# Substitutions in a nanobody directed at peptidylprolyl isomerase

The target is a peptidylprolyl isomerase from Chlorophyta.

Target sequence: MAPAPLVDITLLVAGNGKYYPKDGETVAVHYIMRRQDGTIIDNSYERAKPFTFGVSLGDVLPGWNEVVKQMSVGDKAECVLPPNLMYSAKGLPGLIEPNMNIHLEVELVSIQTSADTDQGNDKRRRNR

Starting nanobody, numbered sequentially along the chain: EVQLVESGGGLVQAGGSLRLSCVASGIKLLGIWMAWYRQPPGNERDWVATILLDSATSADSVKGRFTVSRDNAKNTLYLQMNSLEPEDTATYYCWDARYDIWGQGTLVTVSS

Predicted complex (target, then binder):
Amino acid sequence: MAPAPLVDITLLVAGNGKYYPKDGETVAVHYIMRRQDGTIIDNSYERAKPFTFGVSLGDVLPGWNEVVKQMSVGDKAECVLPPNLMYSAKGLPGLIEPNMNIHLEVELVSIQTSADTDQGNDKRRRNR
Amino acid sequence: EVQLVESGGGLVQAGGSLRLSCVASGIKLLGIWMAWYRQPPGNERDWVATILLDSATSADSVKGRFTVSRDNAKNTLYLQMNSLEPEDTATYYCWDARYDIWGQGTLVTVSS
Repeated sequence: MAPAPLVDITLLVAGNGKYYPKDGETVAVHYIMRRQDGTIIDNSYERAKPFTFGVSLGDVLPGWNEVVKQMSVGDKAECVLPPNLMYSAKGLPGLIEPNMNIHLEVELVSIQTSADTDQGNDKRRRNR
Repeated sequence: EVQLVESGGGLVQAGGSLRLSCVASGIKLLGIWMAWYRQPPGNERDWVATILLDSATSADSVKGRFTVSRDNAKNTLYLQMNSLEPEDTATYYCWDARYDIWGQGTLVTVSS
């Protein structure tokens, strides 16, 4: 029996059901982050480029890792991230109040593995 | 080890400008979860400005005068301070929410 995830997600759009991020891989996501009352904190779709980060590498607050590791490429999901996985008692001053749940809608756009790079130059494969 | 190091403080006349830098090491600065605070002499540490990706917000007392920006390639957060007032005199700190860590601070003194 696999361990229960720390955050439950609700799938809105099913992706490929095959490729799930692993620790150390780089993911690209689109997201809409909202307060509990529904107001938007940040919306990546208003920008030309998805948000990119390394999974479980300390790049992001823990809630992001818990969500994306349950998603396959192409999935769009929503979840409620508790403060202990996000901004906790300090919040993020001016934007996120202390102890606030974060409502996240997230789309997993792509996964880039350490062996799979889409660069025109072979810099990511130094031992070749 | 994760470290934040502020620099760029100094003595400036009222009405002047100054740019502070916060260089992060041991972590990637992805432009989110960071803020600037300041501690005026004899007072508590006060929030100044916050950055979340490309969005920024600031305390009312500095709004329109201070701008937060970042350079992820240099792993550096900036605070541009314009139209400085003597009340802006303080030690300025950067803070990272992911690790709840502070830099050592950089002193800004604004003379009248």

All structures and effects on binding described here are computed predictions, not measurements.

1. If arginine in place of Lys28 and glycine in place of Asp54 are tested together, the variant should come out ahead of the starting binder. In CDR1, Arg28 keeps the salt bridge to the target's Asp59. In CDR2, Gly54 trades a salt bridge with target Arg47 for a backbone hydrogen bond to target Asp42, perhaps because glycine lets the loop settle differently. Neither substitution can be credited alone, and the variant carrying both becomes the incumbent.

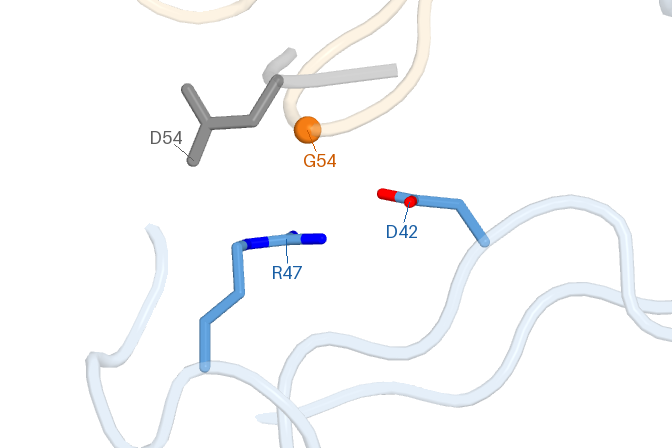
Glycine in place of Asp54 near target Asp42 and Arg47, with the old side chain gray, the new residue orange and target residues blue. Here and below, any dashes link polar atoms that lie close in one sampled model; the text goes by what most predictions agree on, which may be fewer bonds.

2. Introduced into the binder, isoleucine in place of Leu53 and alanine in place of Ser55 give a predicted affinity that is conserved. Ile53 lies against the target's Tyr31 and Phe51, as leucine does. Ala55 touches target Asp42 but loses serine's hydrogen bond, and binder Trp33 loses its hydrogen bond to target Tyr87. Neither bond appears essential, and the incumbent stays.

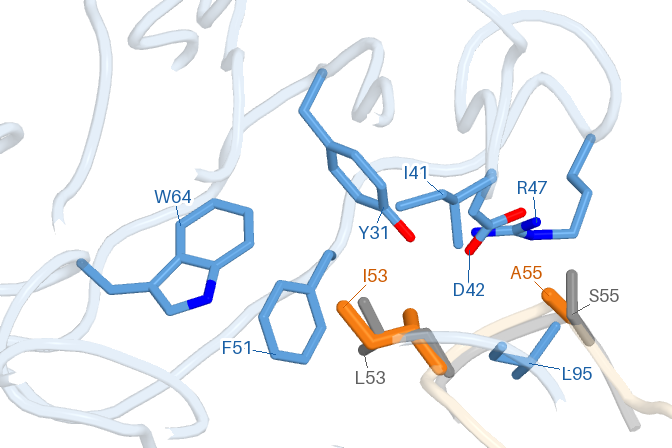
Isoleucine in place of Leu53 and alanine in place of Ser55, with target Tyr31, Asp42 and Phe51.

3. Tyrosine in place of Thr50, with methionine in place of Ser55, is predicted to compromise affinity severely. Thr50 nestles against the target's Leu92 and Leu95 and hydrogen-bonds to the Pro93 backbone, whereas tyrosine only grazes Pro93. Binder Thr57 also loses contact with this loop, suggesting that the ring is too bulky. Binder positions 54 and 55 lose their hydrogen bonds to target Asp42 as well, so the cause may be shared.

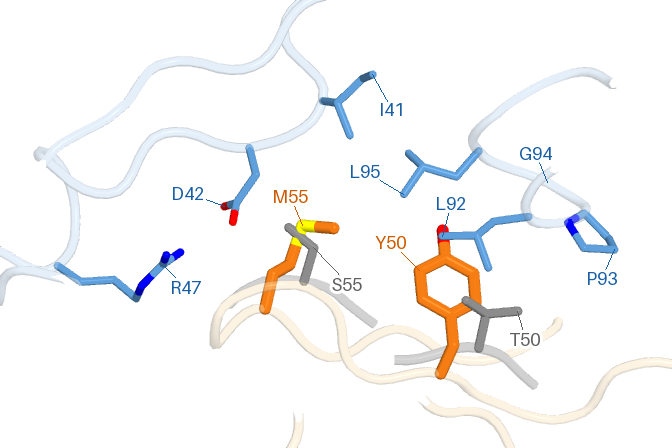
Tyrosine in place of Thr50 and methionine in place of Ser55, with target Asp42, Leu92, Pro93 and Leu95.

4. The binding prediction for lysine in place of Arg28 and glutamate in place of Tyr99 is no change. The salt bridge to the target's Asp59 fades to a slight touch, and Tyr99's hydrogen bond to the target's Gly58 backbone disappears. Binder Arg98 shifts its hydrogen bond from the Asp59 backbone to that of Gly58, which may compensate. The incumbent is retained.

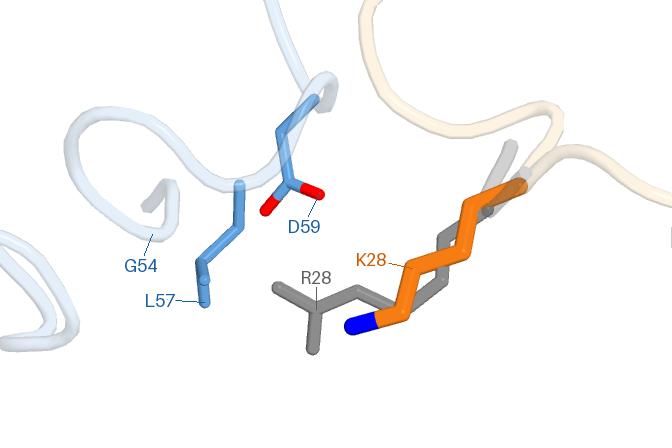
Lysine in place of Arg28, with target Gly54, Leu57 and Asp59.

5. If aspartate in place of Leu52 and phenylalanine in place of Arg98 are tested, they should fall far behind the incumbent. Leu52 rests against the target's Asp42, Tyr87 and Leu92. Aspartate brings a negative charge close to Asp42, probably adding repulsion to the loss of a hydrophobic side chain. Phe98 touches more of the target's Gly58 to Pro62 stretch but forfeits arginine's hydrogen bond, and its share in the loss is unresolved.

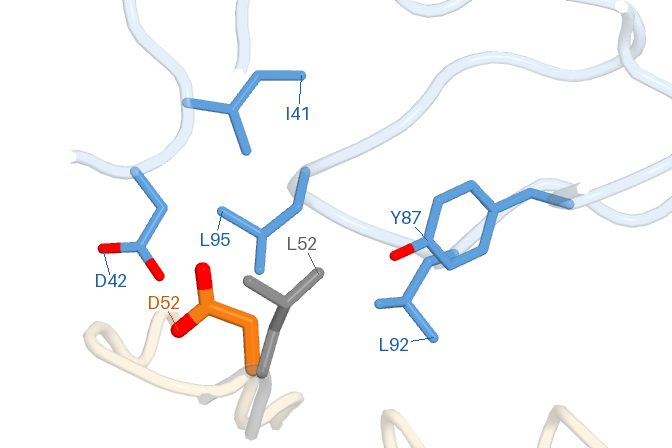
Aspartate in place of Leu52, with target Asp42, Tyr87, Leu92 and Leu95.

6. Serine in place of Gly31 and isoleucine in place of Leu52 give a modelled affinity that matches the incumbent's. Ser31 loses glycine's faint contacts. Ile52 keeps the target's Tyr87 and Leu92 and exchanges Asp42 for Ile41 and Leu95, so this largely nonpolar patch seems to accept either aliphatic shape. Neither substitution is kept.

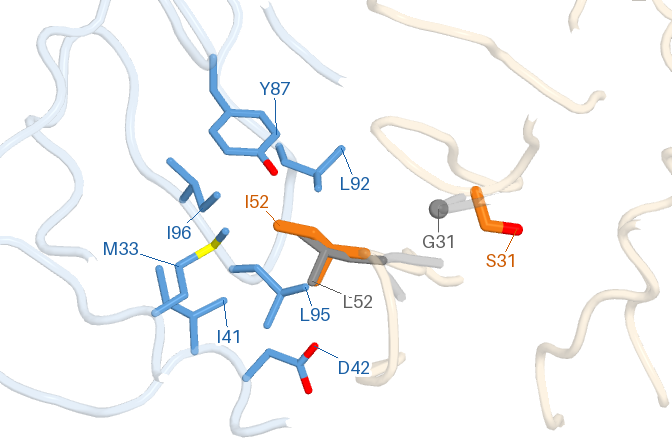
Isoleucine in place of Leu52 and serine in place of Gly31, with target Ile41, Tyr87, Leu92 and Leu95.

7. Asparagine in place of Leu30, with glutamine in place of Ser55, is expected to spare affinity. Position 30 exchanges contact with the target's Asp59 for a hydrogen bond to the backbone of target Thr52, while Gln55 preserves the hydrogen bond to target Asp42. Gains and losses apparently balance, and the incumbent stands.

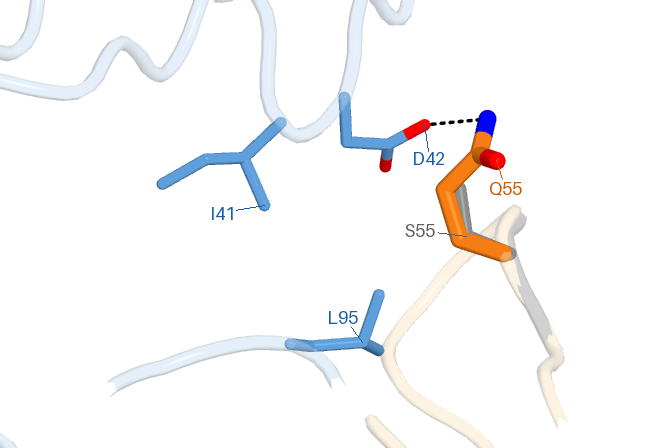
Glutamine in place of Ser55, with target Ile41, Asp42 and Leu95.

8. The binding prediction for isoleucine in place of Leu30 and proline in place of Trp33 is a gain. Tryptophan spans the target's Phe51, Val60, Leu61, Trp64 and Tyr87, while the smaller proline meets Leu61, Tyr87 and Leu92. Its CDR1 neighbours, however, engage more fully: Ile30 adds target Phe51, Gly31 forms a backbone-to-backbone hydrogen bond with target Asp59, and Ile32 settles on Asp59 and Val60. A compact, rigid residue may let the loop seat more closely, though proline's part is not isolated. Both substitutions enter the incumbent.

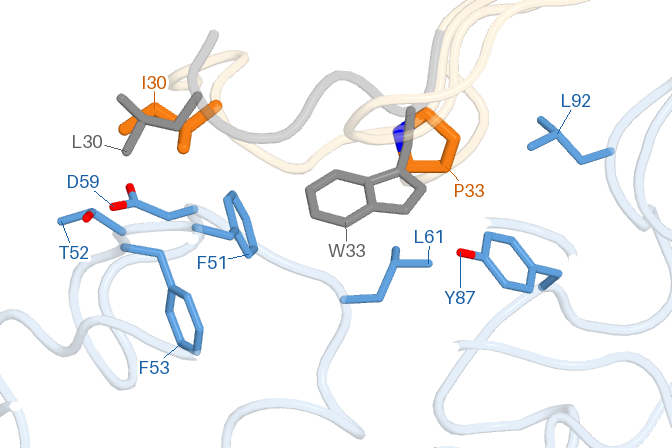
Proline in place of Trp33 and isoleucine in place of Leu30, with target Phe51, Asp59, Leu61, Tyr87 and Leu92.

9. If serine is tested in place of both Ile30 and Leu53, the variant should trail the incumbent by a wide margin. Ser30 only brushes the target's Phe51 and Thr52. Ser53 hydrogen-bonds to target Tyr31 but gives up leucine's fit against Tyr31, Phe51 and Trp64. The backbone hydrogen bonds of binder Gly31 and Gly54 also vanish. Small polar side chains probably cover this aromatic surface too poorly.

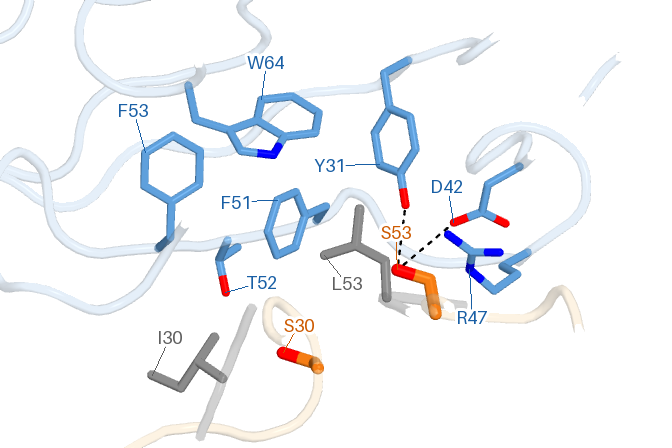
Serine in place of both Leu53 and Ile30, with target Tyr31, Phe51, Thr52 and Trp64.

10. Introduced together, phenylalanine in place of Leu53 and asparagine in place of Gly54 leave computed affinity about the same. Phe53 meets the same target rings as leucine, consistent with a need for hydrophobic bulk more than for one shape. Asn54 leans on target Arg47 instead of bonding to Asp42. The incumbent remains.

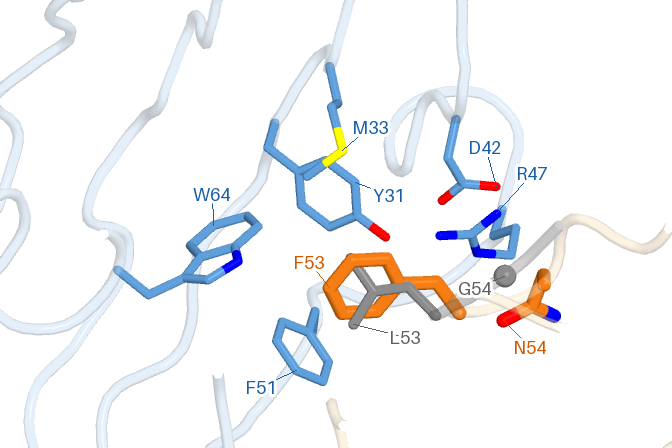
Phenylalanine in place of Leu53 and asparagine in place of Gly54, with target Tyr31, Arg47, Phe51 and Trp64.

11. Threonine in place of Ala56, with asparagine in place of Thr57, is predicted to boost affinity. Asn57 retains contact with the target's Gly94 and Leu95 and adds a hydrogen bond to the Gly94 backbone, a natural partner for an amide. Position 56, previously without a stable contact, only skims Leu95. The new bond is thus the likelier explanation, though it is not tested separately. Both substitutions are carried forward.

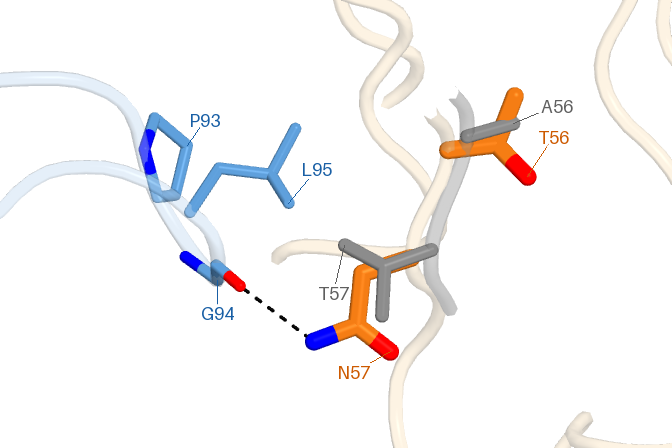
Asparagine in place of Thr57 and threonine in place of Ala56, with target Pro93, Gly94 and Leu95.

12. For alanine in place of Ser55 and serine in place of Arg98, the computed binding call is no change. Ala55 loses hydrogen bonds to the target's Asp42 and Ile41 backbone. Arginine's contacts with target Leu61 and Pro62 shrink to a light touch on Leu61. These losses do not explain the level result, and the incumbent stays.

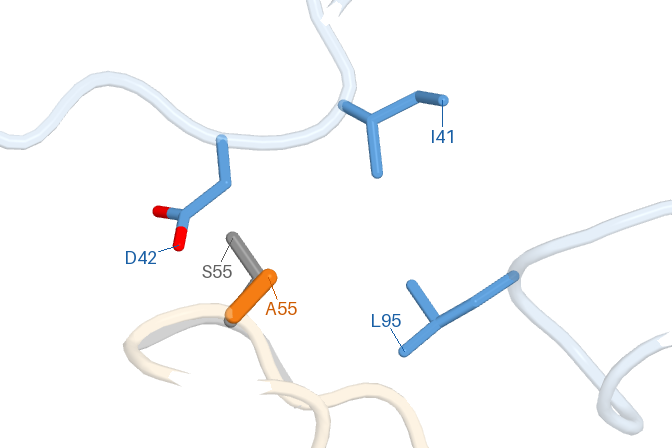
Alanine in place of Ser55, with target Ile41, Asp42 and Leu95.

13. If serine in place of Ile32 is tested with alanine in place of Ser55, the variant should come out level with the incumbent. Ser32 largely withdraws from the target's Asp59 and Val60, and binder Ile30 leaves target Phe51. Ala55 now bonds to target Asp42 through its backbone, while binder Arg28 and Arg98 gain contacts with target Asp59 and Gly58, respectively, possibly compensating. Neither substitution is adopted.

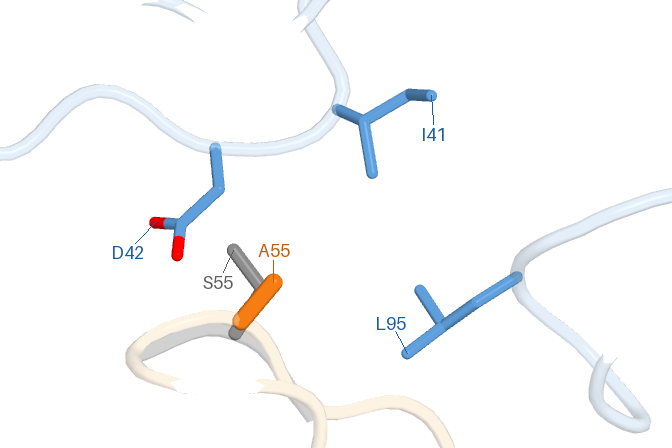
Alanine in place of Ser55, beside target Ile41, Asp42 and Leu95.

14. Introduced into the binder, serine in place of Ile30 and asparagine in place of Gly31 give a predicted affinity that is compromised. Ser30 loses isoleucine's hold on the target's Phe51 and Asp59. Asn31 reaches target Phe51, Val60 and the Thr52 backbone, but glycine's backbone pairing with Asp59 is gone, as is binder Ile32's contact there. The new contacts seem insufficient to replace the old.

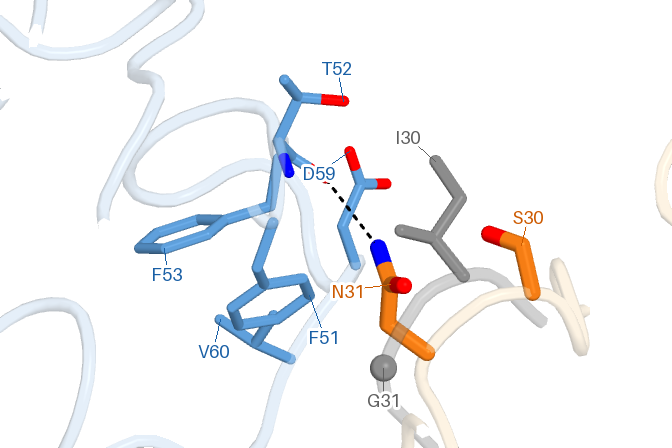
Asparagine in place of Gly31 and serine in place of Ile30, with target Phe51, Thr52, Asp59 and Val60.

15. Threonine in place of Gly31, with valine in place of Thr50, is expected to reduce affinity sharply. Thr31 still bonds to the target's Asp59 backbone and adds contact with Phe51 and Val60, but it may crowd out binder Ile30, which loses its contacts. Binder Leu53 also leaves target Trp64. Val50, lacking a hydroxyl, loses the hydrogen bond to target Pro93 and retains only Leu95.

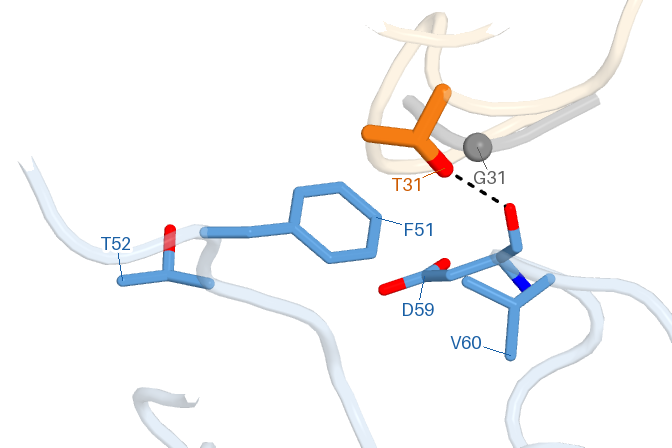
Threonine in place of Gly31, with target Phe51, Thr52, Asp59 and Val60.

16. The binding prediction for valine in place of both Ile32 and Thr50 is a loss. Val32 exchanges packing against the target's Asp59 and Val60 for a backbone hydrogen bond with Asp59. Val50 matches threonine in size and touches target Leu92, Pro93 and Leu95, yet its side chain cannot bond to the Pro93 backbone. Binder Asn57 also stops resting against target Gly94. Every variant lacking Thr50 falls behind, which implicates its hydroxyl, although each carries a second substitution.

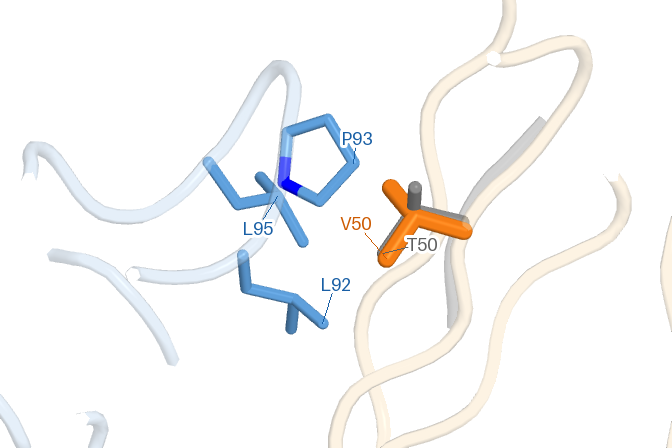
Valine in place of Thr50, with target Leu92, Pro93 and Leu95.

The best design is variant 11, which differs from the start by Arg28, Ile30, Pro33, Gly54, Thr56 and Asn57. Its interface is modelled with confidence, and it is predicted to bind far better than the starting nanobody.

Final sequence: EVQLVESGGGLVQAGGSLRLSCVASGIRLIGIPMAWYRQPPGNERDWVATILLGSTNSADSVKGRFTVSRDNAKNTLYLQMNSLEPEDTATYYCWDARYDIWGQGTLVTVSS

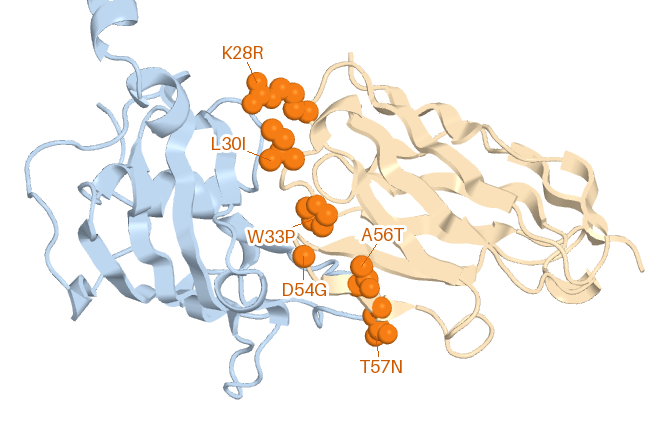
The final complex, with the target pale blue, the binder pale orange and side chains that differ from the start as orange spheres.

Against this target, the predictions favor hydrophobic side chains at the centre of CDR2. Binder position 52 suits leucine or isoleucine against the target's Tyr87 and Leu92, and position 53 suits leucine, isoleucine or phenylalanine against its Tyr31 and Phe51. On either side, binder Thr50 and Asn57 supply hydrogen bonds to the backbone of target Pro93 and Gly94. In CDR1, the favored combination is Ile30, Gly31 and Pro33, which accompanies backbone pairing with target Asp59. Binder positions 28, 55 and 98 appear more permissive.

As far as paired substitutions can show, the predictions disfavor a negative charge at binder position 52, serine at 30 or 53, asparagine or threonine at 31, and tyrosine or valine at 50. They favor a binder that covers the target's nonpolar surface while keeping its hydrogen bonds to the target's backbone.